# A nanobody against a helical surface of an SseB-domain protein

A surface that mixes leucines and aromatic rings with charged side chains poses a chemical problem: a binder must cover the nonpolar parts without stranding the charges away from water. The target, an SseB protein N-terminal domain-containing protein from Thomasclavelia, presents such a site. Its L11, L14, Y113, Y116 and F120 lie among R15, D109 and E112.

Target sequence: MIYNYQNNNDLDSLRDILEYLKSNPVYIITKIKISKKRLLTLSKDEIKFLLENPVSIDNKLYFSIFSKKVSKYCLELKLIDYLKLMKKLNVNAIVIDHNLESRLFLSKDTIEYLKYIIAFK

Starting nanobody: QVQLQESGGGLVQPGGSLRLSCAASGSISSIFASGWYRQVPGKERELVATIDIDGETKFADSARGRFTISRGNAKNTVYLQMNNLKPEDTAVYYCWSFYYTERFRMTWGQGTQVTVSS

Predicted complex (target, then binder):
Amino acid sequence: MIYNYQNNNDLDSLRDILEYLKSNPVYIITKIKISKKRLLTLSKDEIKFLLENPVSIDNKLYFSIFSKKVSKYCLELKLIDYLKLMKKLNVNAIVIDHNLESRLFLSKDTIEYLKYIIAFK
Amino acid sequence: QVQLQESGGGLVQPGGSLRLSCAASGSISSIFASGWYRQVPGKERELVATIDIDGETKFADSARGRFTISRGNAKNTVYLQMNNLKPEDTAVYYCWSFYYTERFRMTWGQGTQVTVSS
Repeated sequence: MIYNYQNNNDLDSLRDILEYLKSNPVYIITKIKISKKRLLTLSKDEIKFLLENPVSIDNKLYFSIFSKKVSKYCLELKLIDYLKLMKKLNVNAIVIDHNLESRLFLSKDTIEYLKYIIAFK
Repeated sequence: QVQLQESGGGLVQPGGSLRLSCAASGSISSIFASGWYRQVPGKERELVATIDIDGETKFADSARGRFTISRGNAKNTVYLQMNNLKPEDTAVYYCWSFYYTERFRMTWGQGTQVTVSS
């Protein structure tokens, strides 16, 4: 499901991707084992040091998330958690599964809409 | 870029009705979702109603049964019909749209005041 948007770029694929991100956890790569609770209390510079985030692709910064566990050191996050991290890192775009050919990019406006739908429960 | 303009606000007595309109200026290939939120000064925003591309609607508990949301024939305009208004409905009402032109975009209007008072 999540891999179809990049190839289709249509409203149905976007709807499915946004619902997936709302309803399912995602993973980020950490350099050390750390709890979500501790990570969210750290400063911007500490978070940048401990994560393989943000990533630069074609001179643009993305918050890198994964749909499945991809490393021994990775942290499971829910929607609200990775939106908080994106705010601390001043990043407003997402790349999903950037190590795969089926990688997916979500723009600033799509992230704003995602934030909006979590406010409307 | 598209701009949204709200209209139809005003002063109304309790139990009365108002119809808010949200007109889009510019070219829109597809609207993924639209809706309304309201804000009382000093308080957090409250989402009121949404309508998606399939016409599926959702409402806040405070609005359900009293408000309806719809699109005009040209789909450039979104309406919020508010019935049986209460003093608690007093707020600035903002429309928003998430839409596609050459990429997905999110935009908001500047707001229209609704005041429910005797």

All structures here are modeled, so every effect on binding is a prediction, not a measurement. Numbering is sequential along each chain and follows no antibody scheme. Each step mutates the nanobody that is the running best, initially the starting design.

## The face around target Y113

Step 1. Predicted binding after F32->L and F98->V is worse than that of the running best. In the parent, F32 of CDR1 lies against target L11, R15 and Y113, and F98 of CDR3 against target L14, T110 and Y113. The variant cannot be placed reliably, perhaps because smaller side chains leave this surface poorly covered.

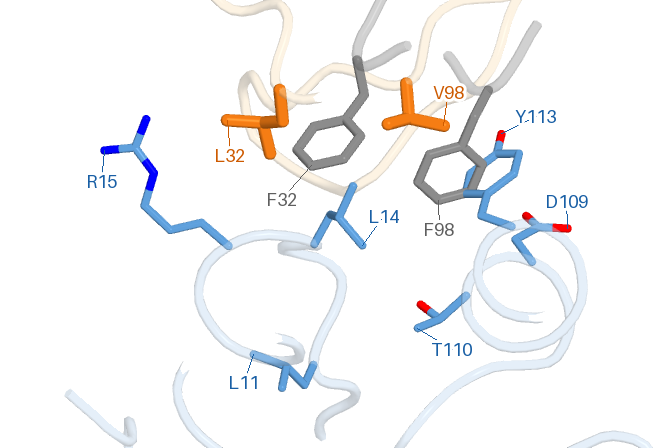
F98->V and F32->L near target L11, L14 and Y113, with old side chains in gray, new ones in orange and target residues in blue. Throughout, dashed lines are the polar contacts of just the one model drawn; only those that persist from model to model count as bonds in the text.

Step 2. Think of F32->Y with M106->R as a predicted downgrade to binding. M106 of CDR3 rests on target Y113 and Y116, and its backbone hydrogen-bonds to target D109. Both mutations add polarity at largely nonpolar contacts, a possible cost, although the variant's position is too uncertain to tell.

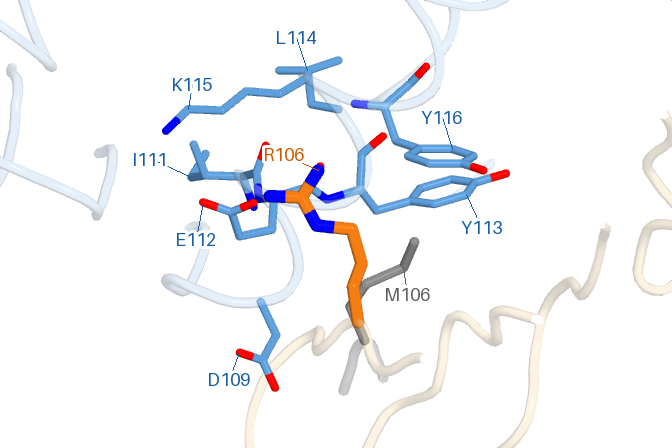
M106->R, laid onto the earlier design's pose, near target D109, E112, Y113 and Y116.

Step 3. Judged against the running best, W96->T with M106->I confers diminished predicted binding. Both original side chains reach target Y113 and Y116. Shorter, beta-branched replacements may fall short of those rings, but no dependable pose emerges.

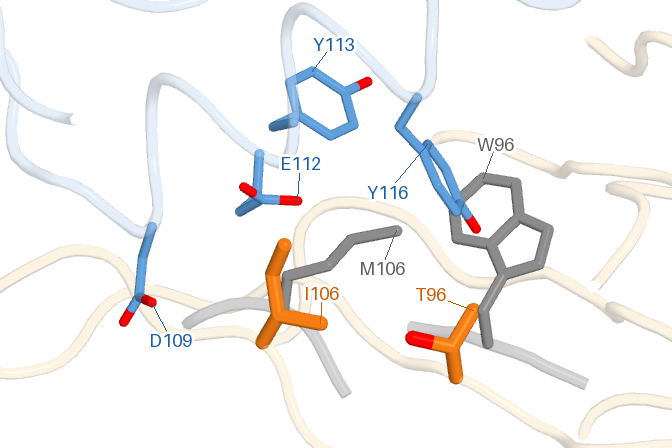
M106->I and W96->T beside target Y113 and Y116.

Step 4. According to the prediction, the variant with T50->F and M106->F binds better than the running best. In CDR2, F50 keeps threonine's contact with target F120 and adds I117. F106 retains the backbone hydrogen bond and both tyrosine contacts, and also lies against target D109 and E112. Elsewhere, binder F32 gains target L14 and binder F104 gains target Y5. Broader nonpolar coverage probably helps, though the two rings' contributions cannot be separated. Both mutations carry forward.

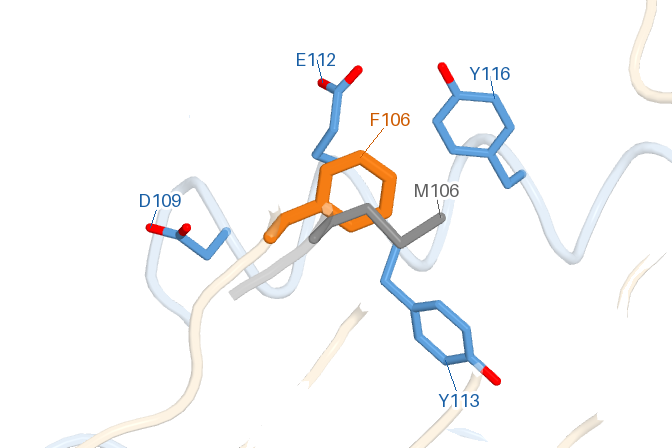
M106->F beside target D109, E112, Y113 and Y116.

## The patch at target I117 and F120

Step 5. Modeled binding after A33->M and F50->Y is far worse than that of the running best. A33, which touches target Y113 in the starting design, may lack room for methionine. Alternatively, a hydroxyl at position 50 may be unwelcome beside target I117 and F120. The pose is unresolved, leaving both explanations open.

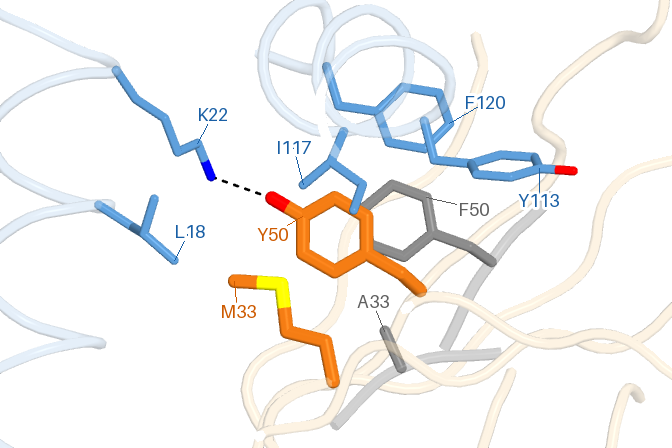
F50->Y and A33->M near target Y113, I117 and F120.

Step 6. F50->D with K58->L amounts to a predicted downgrade. Binder K58 touches target F120 but sits near the like charge of target K22. Leucine removes that possible repulsion, while aspartate brings a charge to the nonpolar patch that F50 covers. The latter could dominate, although the model finds no trustworthy placement.

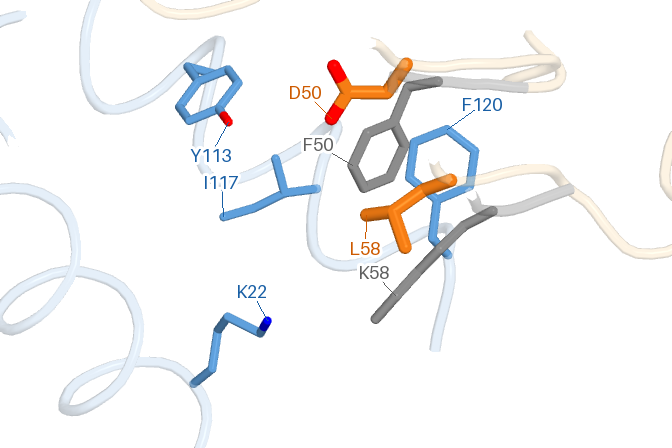
F50->D and K58->L near target K22, I117 and F120.

## CDR3 and the target leucines

Step 7. Against the running best, W96->Y with Y100->W confers improved predicted binding. Y100 touches and hydrogen-bonds to target N9, whereas W100 gives up that bond and spreads across target N9, D10, L11 and L14. Y96 keeps target Y116 but leaves Y113.

The surroundings adjust: binder F50 trades target I117 for Y113, and binder F98 gains target E112 and Y116. Binder Y37 loses target Y116, and the salt bridge from binder D54 to target R15 disappears. Covering the leucines with an indole plausibly outweighs these losses, but neither mutation is tested alone. Both carry forward.

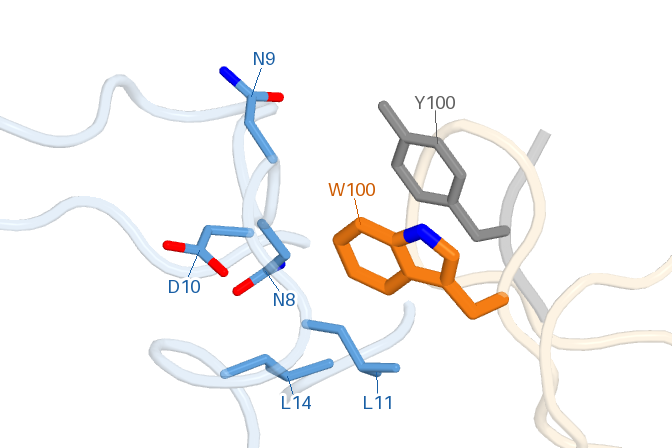
Y100->W beside target N9, D10, L11 and L14.

Step 8. The variant with F104->I and R105->K is predicted to bind far better than the running best. I104 keeps the phenylalanine's contacts with target L14, D109, T110 and Y113 and adds L11. Position 105 only grazes target D109 with either side chain. Binder E44 gains a salt bridge to target K87 and binder F50 recovers target I117, while binder F32 loses target L18 and W100 loses target N9. A compact, branched side chain may let the whole nanobody seat better, though a role for K105 cannot be excluded. Both mutations carry forward.

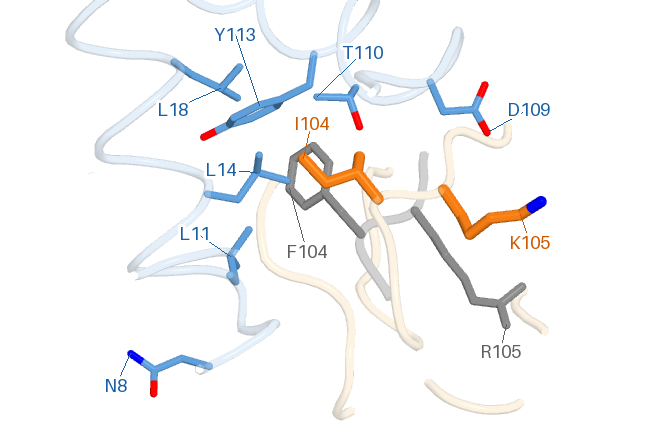
F104->I and R105->K near target L11, L14, D109, T110 and Y113.

## Contacts flanking target Y113 and Y116

Step 9. Computed binding after F32->W and F59->K is far worse than that of the running best. W32 meets the same target residues as F32, L11 and Y113, and position 59 stays marginal to target F120. Binder W100 regains target N9, but I104 loses target L11. The larger ring may disturb the fit around that leucine, yet these small shifts hardly explain so large a drop.

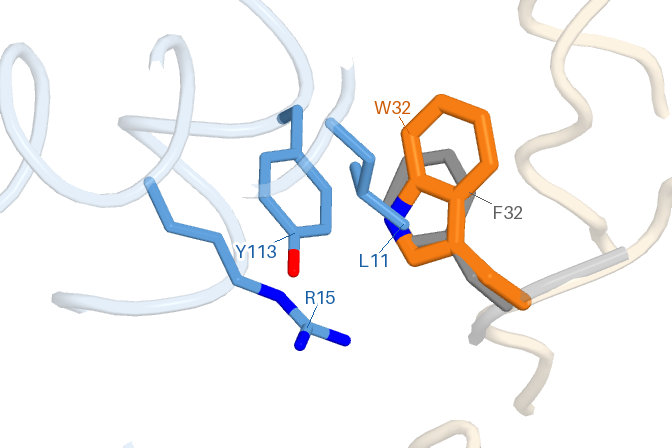
F32->W beside target L11, R15 and Y113.

Step 10. Think of F59->L with Y96->H as a downgrade in modeled binding. L59 still just brushes target F120, while H96 keeps its contact with target Y116 and adds a hydrogen bond to it. Binder Y37 and F50 also gain target Y116, and binder I53 gains target L11. However, framework R45 loses its salt bridge to target E112 and its hydrogen bond to Y116, and F50 loses target I117. The new contacts apparently fail to repay those they replace.

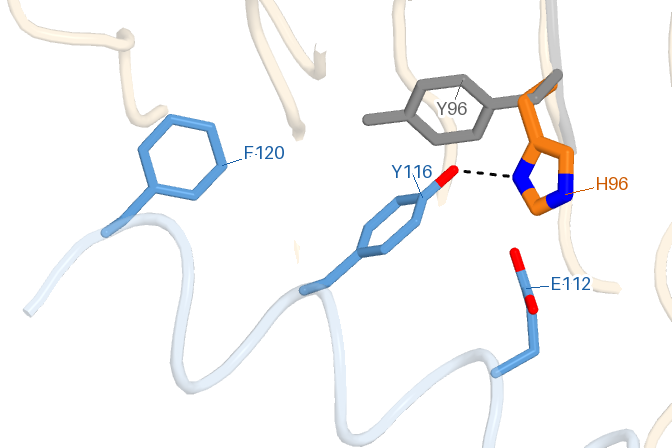
Y96->H beside target E112, Y116 and F120.

Step 11. Judged against the running best, F32->Y with I104->H confers greatly diminished predicted binding. Both original residues touch target L11 and Y113, so a hydroxyl and an imidazole may be costly to bury there. This remains an inference, since the variant has no reliable pose.

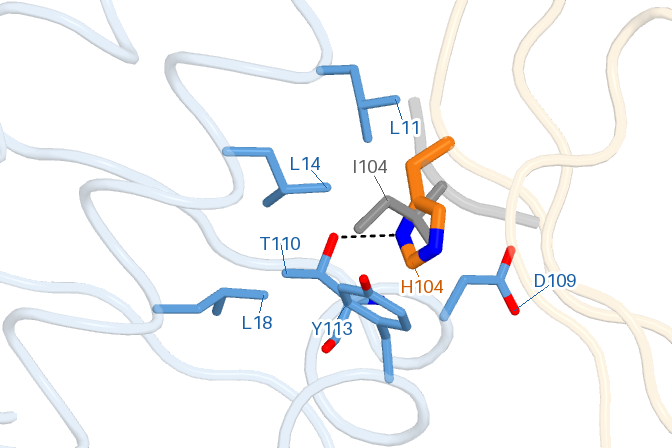
I104->H near target L11, L14, T110 and Y113.

Step 12. According to the prediction, the variant with Y96->F and F98->I binds far worse than the running best. F96 still meets target Y116, but I98 keeps only target Y113, giving up E112 and Y116. Binder F106 gains target Y113, while the framework bonds from E44 to target K87 and from R45 to target Y116 vanish. The missing ring at 98, the missing hydroxyl at 96, or both could be responsible.

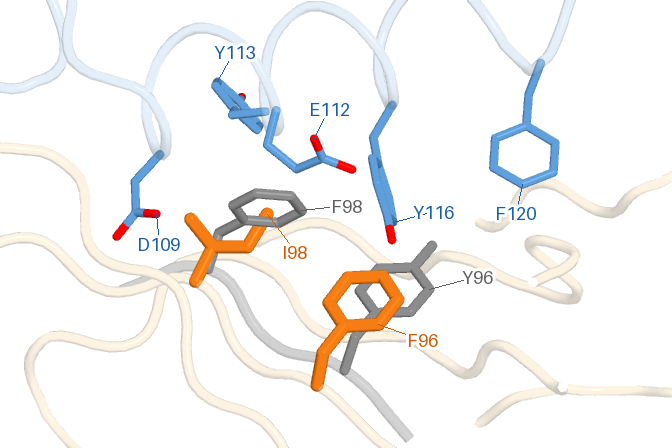
F98->I and Y96->F near target E112, Y113 and Y116.

## The surface from target N9 to F120

Step 13. Predicted binding after E102->V and I104->K is far worse than that of the running best. Binder E102 only skims target N9, whereas I104 nestles against target L11, L14 and Y113. Burying a lysine is the likelier problem, even with target D109 nearby, but the variant's placement is uncertain.

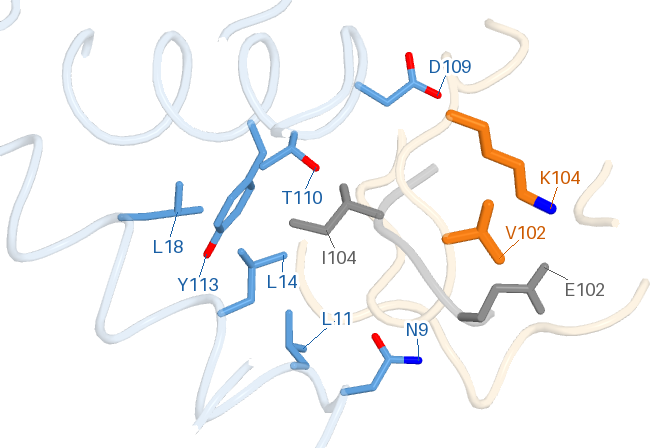
I104->K and E102->V, laid onto the earlier design's pose, near target N9, L11, L14, D109 and Y113.

Step 14. F50->V with F106->N represents a large predicted downgrade. The pair removes the ring covering target Y113, I117 and F120 and the ring lying along target D109, E112 and Y116. The complex is no longer well defined, consistent with a loss of coverage at both sites.

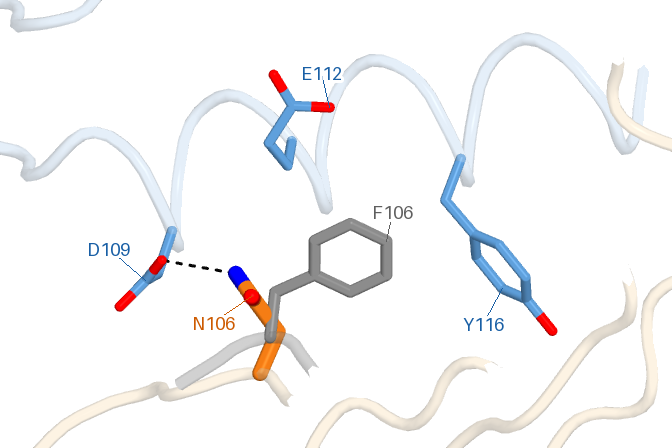
F106->N beside target D109, E112 and Y116.

Step 15. Relative to the running best, Y96->S with I104->S confers much weaker computed binding. Small, polar serines would probably leave gaps at target Y116 and beside target L11 and L14, though no credible pose is available to confirm this.

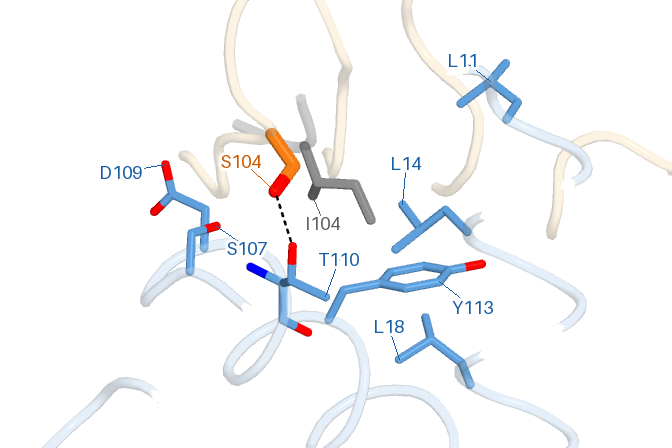
I104->S near target L11, L14, T110 and Y113.

Step 16. The variant with Y96->N and F106->A is predicted to bind far worse than the running best. N96 still touches target Y116. A106 keeps the backbone hydrogen bond and contact with target D109 but loses E112 and Y116. Binder F50 exchanges target I117 for Y116, R45 loses its bond to target Y116, and the salt bridge from binder D54 to target R15 returns. These polar links to D109 and R15 appear unable to compensate for the lost rings.

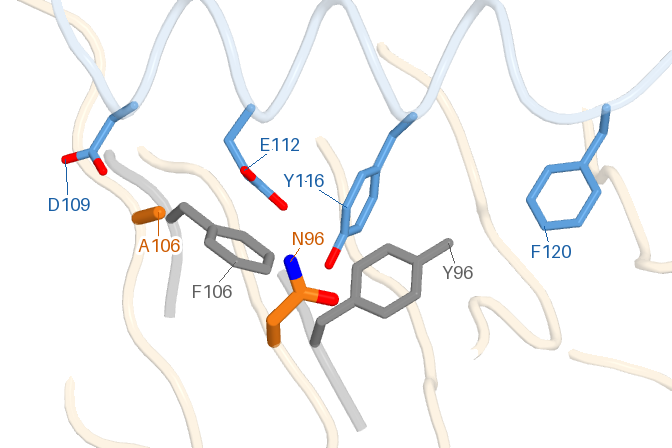
F106->A and Y96->N near target D109, E112 and Y116.

Step 17. Modeled binding after W100->R and E102->Y is far worse than that of the running best. W100 covers target D10, L11 and L14, whereas R100 merely grazes target N9, as does either residue at 102. Binder I104 also loses target L11 and Y113, suggesting that the tryptophan both covers the leucines and supports the neighboring part of CDR3.

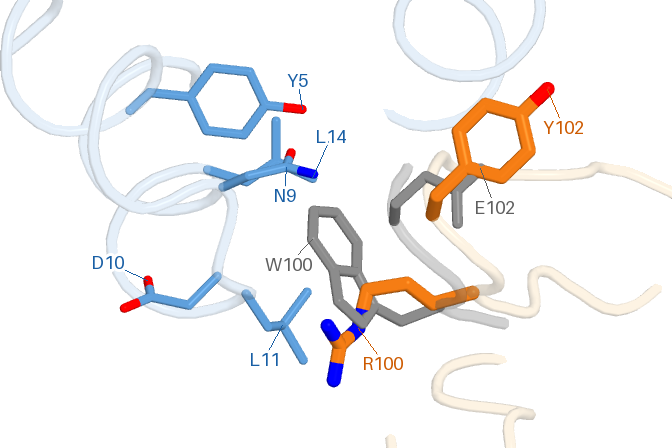
W100->R and E102->Y near target N9, D10, L11 and L14.

## What the target wants from a binder

The best design comes from step 8 and carries T50->F, W96->Y, Y100->W, F104->I, R105->K and M106->F. It is predicted to bind far better than the starting nanobody, with a confidently modeled interface.

Final nanobody: QVQLQESGGGLVQPGGSLRLSCAASGSISSIFASGWYRQVPGKERELVAFIDIDGETKFADSARGRFTISRGNAKNTVYLQMNNLKPEDTAVYYCYSFYWTERIKFTWGQGTQVTVSS

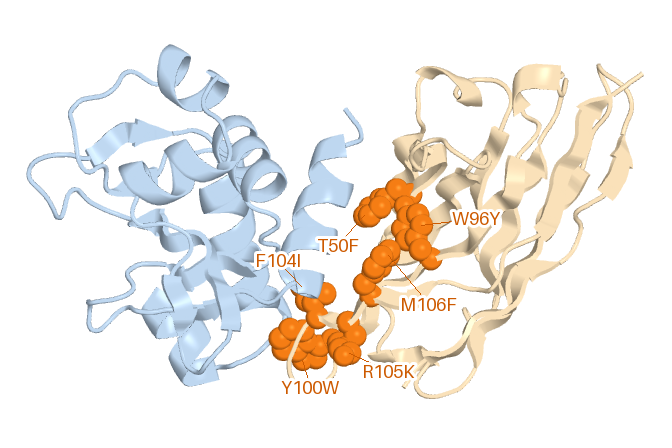
The whole final complex, with the target in pale blue, the binder in pale orange and the side chains that differ from the start as orange spheres.

The predictions favor broad, well-fitted nonpolar coverage. At target L11 and L14, they favor a large ring at binder position 100 beside a branched aliphatic residue at 104, with F32 bridging target L11 and Y113. Along target Y113, Y116, I117 and F120, they favor phenylalanines at 50, 98 and 106 and tyrosine at 96, with binder L47 and K58 also touching F120. Polar links accompany this core, from binder E44 to target K87, from binder R45 to target E112 and Y116, and from the backbone at 106 to target D109.

Because every step pairs two mutations, these preferences are inferred from combinations. They argue against polar or charged side chains at 50 and 104, arginine at 100, small replacements for the rings at 96, 98 and 106, and any departure tried from F32. An added hydrogen bond or salt bridge does not guarantee better predicted binding when the surrounding fit suffers.